# Fitting a minibinder to a lipocalin-family protein

A tyrosine sat in one of the target's loops, offering a binder both an aromatic ring to lean on and a partner for hydrogen bonds. The site around it combined strands bearing leucines and valines with loops rich in polar residues. Our target was a lipocalin/cytosolic fatty-acid binding domain-containing protein from Laurasiatheria, and our starting point was a 63-residue minibinder with three helices.

Target sequence: MRALLLTLGLVASLQAQDAPVLDSWTEDVSGKWYLKAVTTDQDVPGKNQELVTAMTFSVLEGGDLEAKVTLRVDGQCQETGLVLEQTNDPSRYTAYGGKHEVFILPLRAQDHFILYCEGELDGRQIRVARLLGRNPENSPEAWEEFTEFAKAKKLNLEIFRPLQSETCSPRGN

Starting binder: MKYNNKKILKKFYKAIKNNPDGSEYLWAFRQYFIFFIDPKDEELTKLFKKYLKELKEKKKKKQ

The two are predicted to dock like this:
Amino acid sequence: MRALLLTLGLVASLQAQDAPVLDSWTEDVSGKWYLKAVTTDQDVPGKNQELVTAMTFSVLEGGDLEAKVTLRVDGQCQETGLVLEQTNDPSRYTAYGGKHEVFILPLRAQDHFILYCEGELDGRQIRVARLLGRNPENSPEAWEEFTEFAKAKKLNLEIFRPLQSETCSPRGN
Amino acid sequence: MKYNNKKILKKFYKAIKNNPDGSEYLWAFRQYFIFFIDPKDEELTKLFKKYLKELKEKKKKKQ
């Protein structure tokens, strides 16, 4: 009984917040990731589409991340980004000096993670969860884990995929 | 700033306004602002809110 309780508590800590995952996780997130799915706690008209097609992460000096985002707007690719500021929780980053929180959450499905963002617009909290994958192929396992995450966070279960192709030139002016 | 967000906002606005299917990208336009524009940037915030209002009015007429 005592060993079981200790094991259960340790697993929960490792999955949520513990430092031992940081170095491996940071190296795992660098590079290009394809956006596989998105959901939110906001009312979104059913025909709206996500224009983000891919994200690229770079590890900066000190452990912060640069998140570079490729957007497809009117058939042309645009590139933007932000700095994700490291915190004492290896899964949690902040942007703009604490105005937004971004969580990088590994999945059991290999080469996938959830990017969970909490922000604010006009005094209302907005939560957005994105499923990211290393490869263009879809993963039923990752989809199931993302759906369970959406249920656990009480996000919309109408989960939608990006309309745009994975192929988007950074020079899409 | 490393990225010219004012130019990107204008590109979003123009693309959505001039595209018959542009209303389907309003959610993405809001997400871009929320997560990629510094909330302390009052100039960009005013510009975004102006554009969003104009796009919502156009979408309402078309939808």
């Amino acid at each position: 009984m005592r060993a079981l309780l200790l094991t259960l508590g340790l697993v929960a800590s490792l999955q949520a917040q513990d430092a031992p995952v940081l170095d491996s996780w940071t190296e795992d997130v660098s590079g290009k990731w394809y956006l596989k799915a998105v959901t939110t706690d906001q009312d979104v008209p059913g025909k709206n589409q996500e224009l983000v097609t891919a994200m690229t992460f770079s590890v900066l000096e000190g452990g912060d991340l640069e998140a570079k985002v490729t957007l497809r707007v009117d058939g042309q690719c645009q590139e933007t980004g932000l700095v994700l500021e490291q915190t004492n929780d290896p899964s949690r980053y902040t942007a703009y000096g604490g105005k937004h929180e971004v969580f990088i959450l590994p999945l059991r499905a290999q080469d996938h993670f959830i990017l969970y963002c909490e922000g604010e617009l006009d005094g209302r909290q907005i939560r957005v969860a994105r499923l990211l994958g290393r490869n263009p192929e879809n993963s039923p396992e990752a989809w199931e884990e993302f759906t369970e995450f959406a249920k656990a966070k009480k996000l919309n279960l109408e989960i939608f995929r990006p309309l745009q192709s994975e192929t988007c030139s950074p020079r899409g002016n | 700033m490393k990225y010219n967000n004012k130019k990107i906002l204008k590109k979003f606005y123009k693309a959505i306004k001039n595209n018959p299917d542009g209303s389907e990208y309003l959610w993405a336009f809001r997400q871009y602002f929320i997560f990629f524009i510094d909330p302390k940037d009052e100039e960009l915030t005013k510009l975004f809110k102006k554009y969003l209002k104009e796009l919502k009015e156009k979408k309402k007429k078309k939808q």

That tyrosine was Y96, and the binder met it at the end of its second helix and in the following loop. Every structure and verdict on binding here was computed, and none was checked by experiment. Each mutant was compared with the parent sequence, the best design up to that point, and its changes were carried forward only where I say so.

## 1. E24->S and K59->R

In the binder's second helix, E24 rested against target K47 and shared a backbone hydrogen bond with target Q49. K59, in the third helix, had no lasting contact. With serine and arginine in their places, predicted binding was about the same. S24 touched target N48 instead and R59 remained unengaged, suggesting that the glutamate was dispensable.

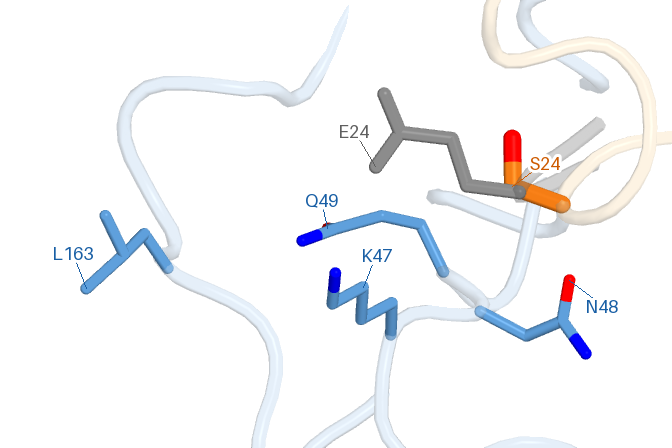
E24->S, with the old side chain gray, the new one orange, and target K47, N48, Q49 and L163 blue. Here and below, any dashes link polar atoms that lie close in one sampled model; the text goes by what most predictions agree on, which may be fewer bonds.

## 2. P39->A

Binder P39 lay in the loop after the second helix, against target Y96 and K99. The alanine mutant was predicted to bind worse. It still reached Y96 but lost K99. Proline's ring restricts the backbone, so it may have held the loop in shape as well as supplying contact surface.

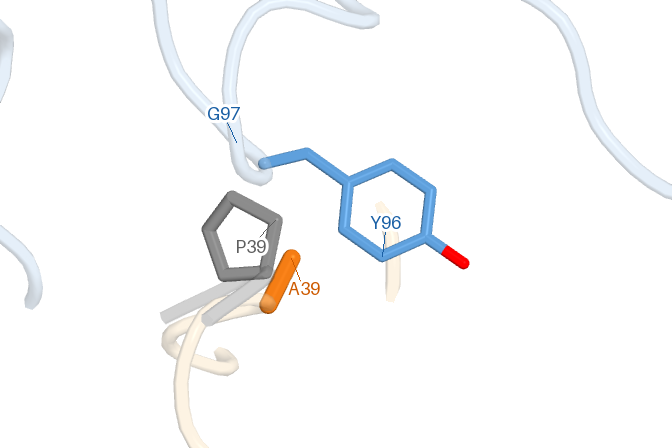
P39->A near target Y96 and G97, with the old binder laid onto the new pose.

## 3. W27->Y

W27, on the binder's second helix, spread across target V38, T40, V44, N48 and E50, with a backbone hydrogen bond to N48. Tyrosine was expected neither to help nor to hurt. The smaller ring kept only T40 and V44, so this parent sequence apparently did not need tryptophan's whole footprint.

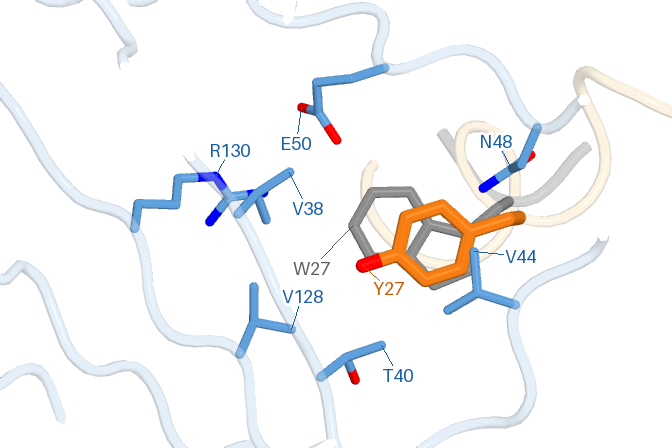
W27->Y among target V38, T40, V44, N48 and E50.

## 4. E24->L

Leucine next replaced binder E24, the neighbor of target K47 and Q49. The prediction hardly moved. L24 leaned on Q49, while binder Y25 lost touch with target L51. Since both serine and leucine were tolerated, a negative charge here probably contributed little.

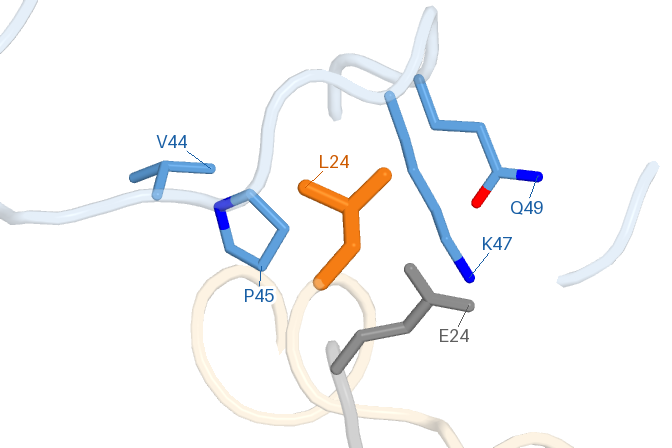
E24->L near target V44, P45, K47 and Q49, with the old binder superimposed on the new pose.

## 5. I34->F

Late in the second helix, binder I34 touched target L121 and I126 and made a backbone hydrogen bond to H100. With phenylalanine, the design was predicted to bind better, and it became the parent sequence. F34 preserved those contacts and also pressed against target H100 and G119, while binder F35 gained a backbone hydrogen bond to target Y96. Glycine has no side chain, so G119 plausibly left room for a broad, flat ring.

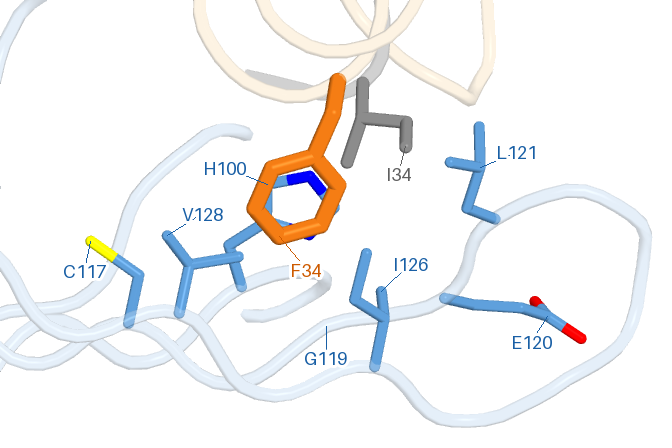
I34->F beside target H100, G119, L121 and I126.

## 6. F12->L and F34->M

Two binder rings were replaced together: F12, which met target L51 and V73 from the first helix, and F34, on the patch around target G119. This pair was expected to hurt. L12 retained only V73. M34 kept G119, I126 and the backbone bond, but no longer lay against H100 or L121. Either loss of nonpolar coverage could have been responsible.

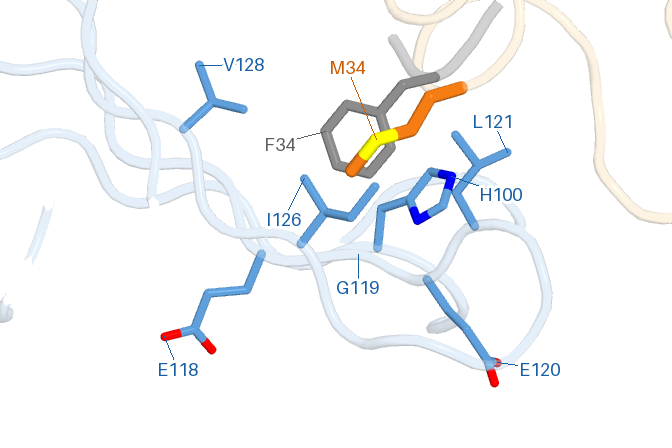
F34->M with target H100, G119, L121 and I126.

## 7. F48->Y

Binder F48, in the third helix, had no stable contact with the target. Adding a hydroxyl to make tyrosine was expected to help, and this change joined F34 in the parent sequence. Y48 touched target D122 and hydrogen-bonded to it. Binder R30 also gained a salt bridge to D122 and contact with target L121. The hydroxyl seems to have organized a small polar network around that acidic loop residue.

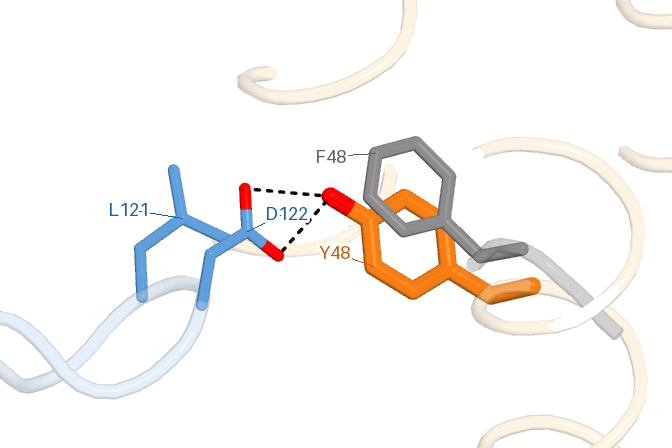
F48->Y next to target L121 and D122.

## 8. D38->L

Back in the binder's loop, D38 rested on target Y96. Its leucine mutant was predicted to bind far worse. The complex could not be modelled reliably, leaving no new contacts to interpret. Aspartate often stabilizes turns through hydrogen bonds that leucine's side chain cannot make, but that explanation is only a guess here.

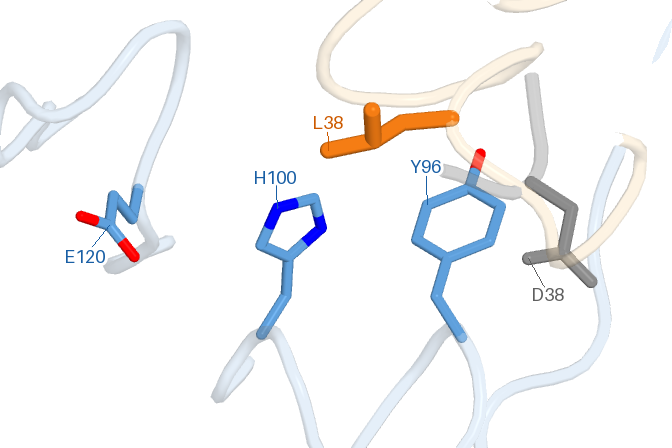
D38->L with target Y96, H100 and E120.

## 9. R30->Y

R30, on the binder's second helix, lay along target L121 and paired with D122. Exchanging it for tyrosine was expected to hurt badly. Y30 found no steady partner, and binder F34 lost target E120 and L121. A neutral ring could not replace the salt bridge, and its loss probably loosened the neighboring packing too.

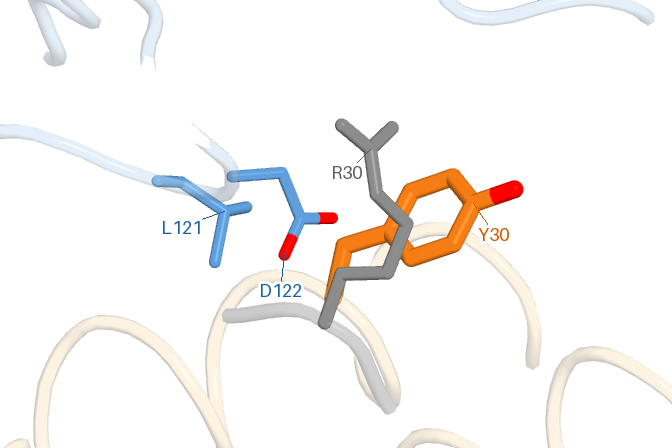
R30->Y beside target L121 and D122.

## 10. S23->Y and W27->L

In the binder's second helix, S23 only grazed target N48, whereas W27 by now reached target T40, Q42, V44, N48, V128 and F160. The double mutant was predicted to bind much worse. The binder shifted, leaving Y23 without a steady contact and L27 touching only target P45. The backbone bond from binder E24 to target Q49 also disappeared. Added bulk at 23, lost bulk at 27, or both may have unseated the helix.

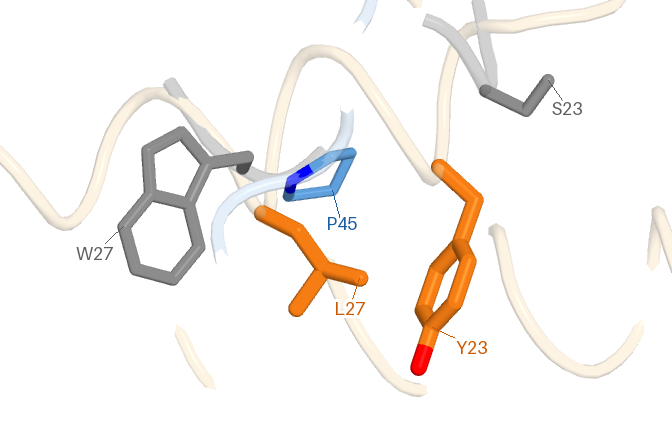
S23->Y and W27->L with target P45, the old binder overlaid on the new pose.

## 11. A15->T

From the first helix, binder A15 touched the target's loop at D74. Threonine made no real difference to predicted binding. It did hydrogen-bond to the D74 backbone, but such a bond may only repay the cost of taking polar groups out of water.

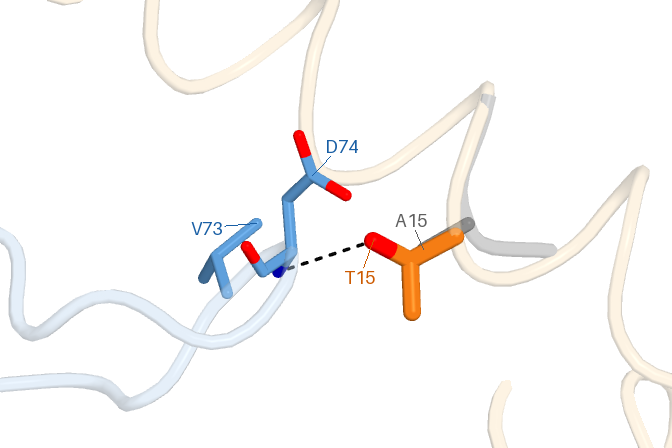
A15->T alongside target V73 and D74.

## 12. F34->L

Binder F34 now covered target H100, G119, E120, L121 and I126. Leucine, introduced on its own, was expected to hurt a great deal. L34 kept the backbone bond to H100 but lay against only L121 and I126, as isoleucine had. Farther along the helix, hydrogen bonds to target N48 and Q49 vanished. Hydrophobicity alone appeared insufficient, with the ring's shape and reach the likely advantage.

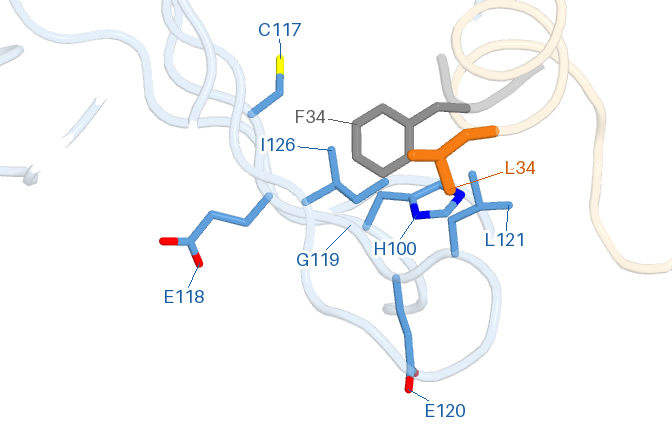
F34->L amid target H100, G119, E120, L121 and I126.

## 13. W27->M and L52->H

Binder W27 spanned the region around target V44 and F160, while L52, in the third helix, just brushed target D122. Predicted binding was far worse with methionine and histidine. M27 touched only V44, H52 made no lasting contact, and binder R30 and Y48 lost their polar bonds to D122. Histidine may have disturbed that network, although this mutant could not separate the two changes.

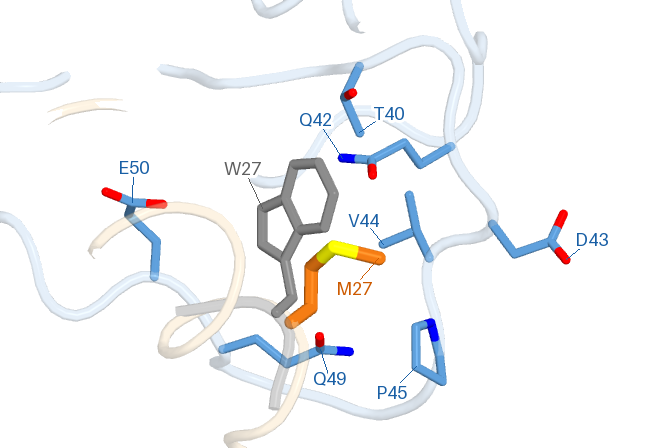
W27->M near target T40, Q42, V44 and P45.

## 14. F33->V

F33, in the binder's second helix, leaned on target L121. The valine mutant was predicted to bind about as well as the parent sequence. V33 scarcely reached L121, so this ring seemed much less important than its neighbor at 34.

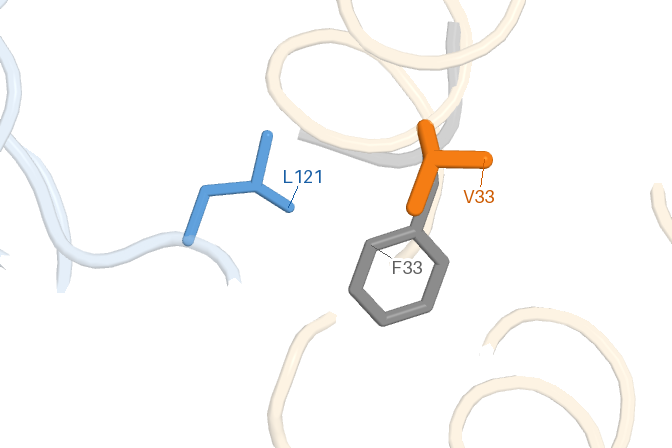
F33->V with target L121.

## 15. N5->Y

At the start of the first helix, binder N5 hydrogen-bonded to target T80. Tyrosine left expected binding essentially unchanged. Y5 bonded to the backbone of target G81 instead. Binder Y3 lost its bond to target E66 while binder F36 gained one to target Y96, so gains and losses may have cancelled.

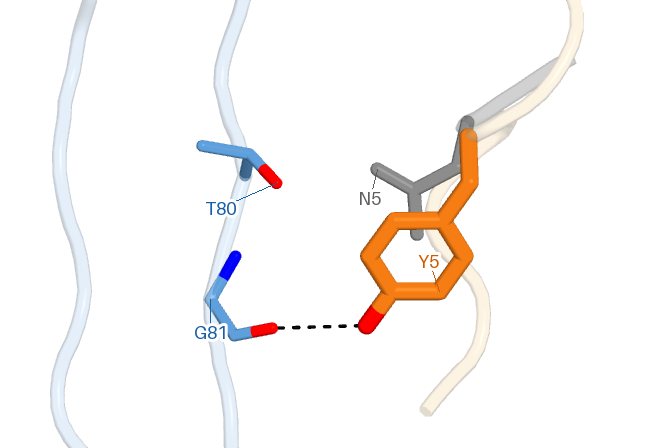
N5->Y beside target T80 and G81.

## 16. L26->M

Binder L26, on the second helix, made only glancing contact with target N48. Methionine was predicted to be a neutral change. A backbone hydrogen bond to N48 appeared, but the side chain found no new packing, which may explain the indifference.

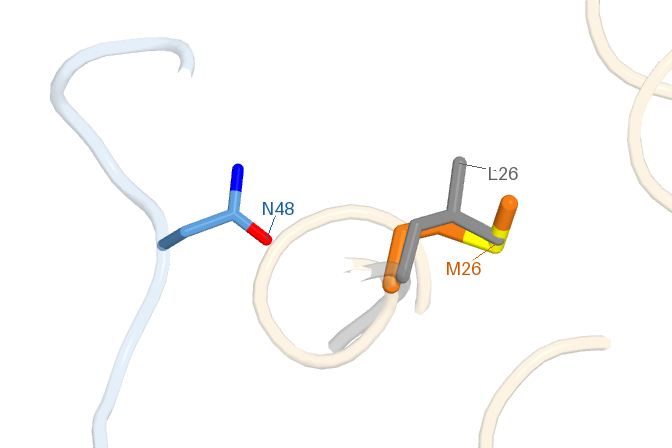
L26->M next to target N48.

## 17. W27->M and Q31->L

These binder positions lay one helical turn apart. W27 covered a patch that included target V44, V128 and F160, and Q31 hydrogen-bonded to target R130. Together the changes were predicted to make the design bind better, and both entered the parent sequence.

M27 again touched only V44, but L31 took over V128 and F160. Binder F34 added target C117 and V128, and binder F35 added target L82. Leucine plausibly covered nonpolar surface vacated by tryptophan and let the helix settle closer. Mutant 13 shared W27->M, so the accompanying change mattered, though Q31->L was never tested alone.

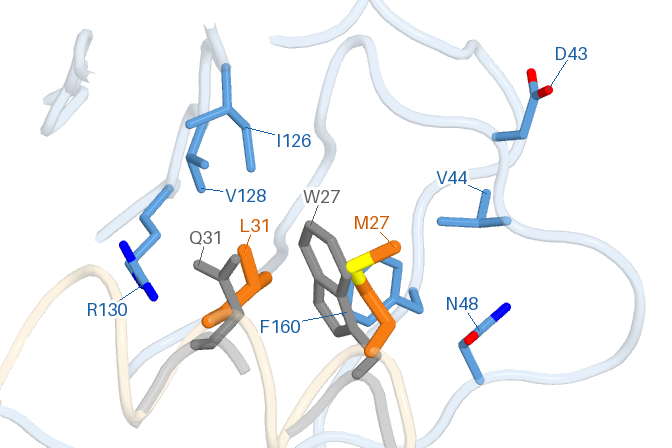
W27->M and Q31->L among target V44, N48, V128, R130 and F160.

## 18. I8->F and R30->Q

Binder I8 touched target Q78 from the first helix, and binder R30 still engaged target L121 and D122. The combination was expected to hurt severely. Although F8 reached target L71, Q78 and T80, the binder moved, Q30 merely skimmed the target loop from Q42 to P45, and binder L31 lost target F160. Losing the salt bridge was a likely cause, given mutant 9, but the larger residue at 8 may have contributed.

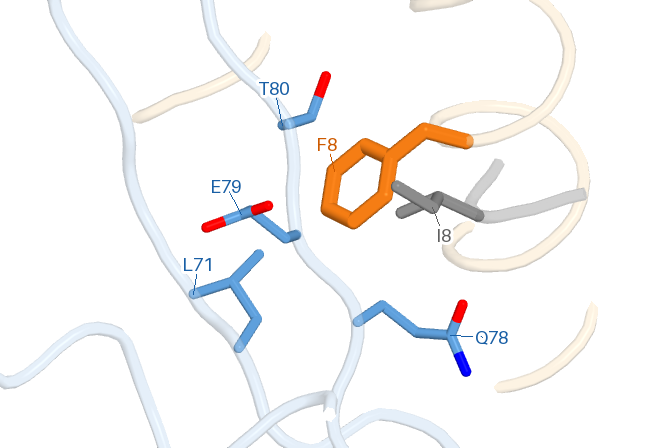
I8->F near target L71, Q78, E79 and T80.

## 19. K11->L

K11, in the binder's first helix, hydrogen-bonded to target Q76 and rested on Q78. With leucine, predicted binding stayed roughly level. L11 lay against target V73, D74, Q76 and Q78, apparently an even trade of a hydrogen bond for wider packing.

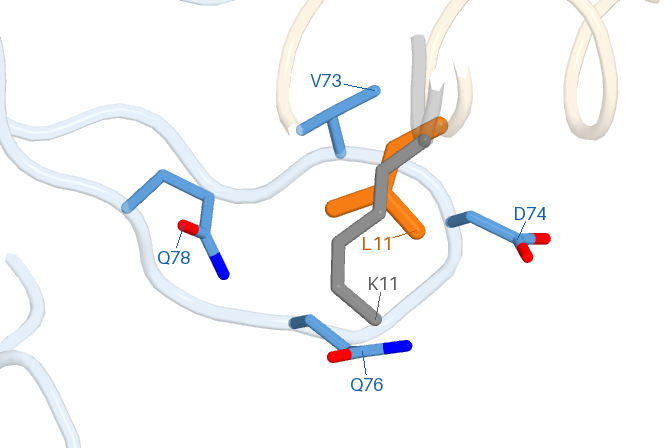
K11->L with target V73, D74, Q76 and Q78.

## What this target wanted from a binder

The best design overall was mutant 17, carrying W27->M, Q31->L, I34->F and F48->Y. It was predicted to bind far better than the starting design, and its interface was modelled with confidence.

Final binder: MKYNNKKILKKFYKAIKNNPDGSEYLMAFRLYFFFFIDPKDEELTKLYKKYLKELKEKKKKKQ

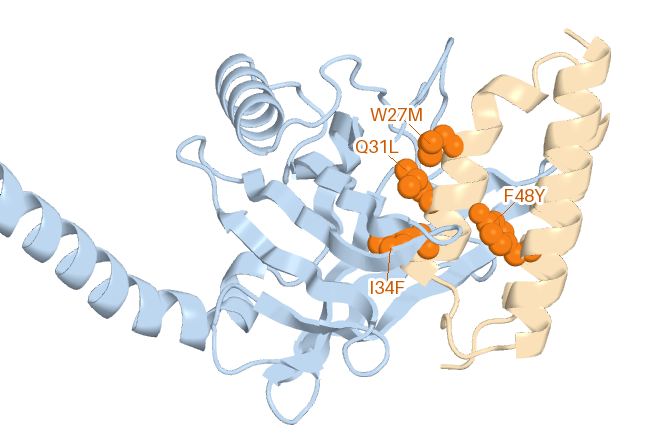
The final complex, with the target pale blue, the binder pale orange, and side chains that differ from the start as orange spheres.

The predictions favored a hydrophobic second helix laid against the target's strands. Binder position 34 did best with phenylalanine over target G119, and L31 paired with M27 suited the surface formed by target V44, V128 and F160. Binder F35 and F36 extended this core to target L82 and Y96, though neither was varied.

Beside that core, the predictions favored specific polar partners: arginine at binder position 30 and tyrosine at 48, both directed at target D122. They also favored keeping binder D38 and P39 against target Y96. Binder positions 5, 11, 15, 24, 26, 33 and 59 tolerated the changes tried, and extra contacts there brought no expected gain.

The things to avoid, by these predictions, were an aliphatic residue at binder position 34, loss of the positive charge at 30, and leucine at 38 or alanine at 39. Giving up the aromatic ring at 27 was favored only in the mutant where leucine at 31 covered the nonpolar surface left behind.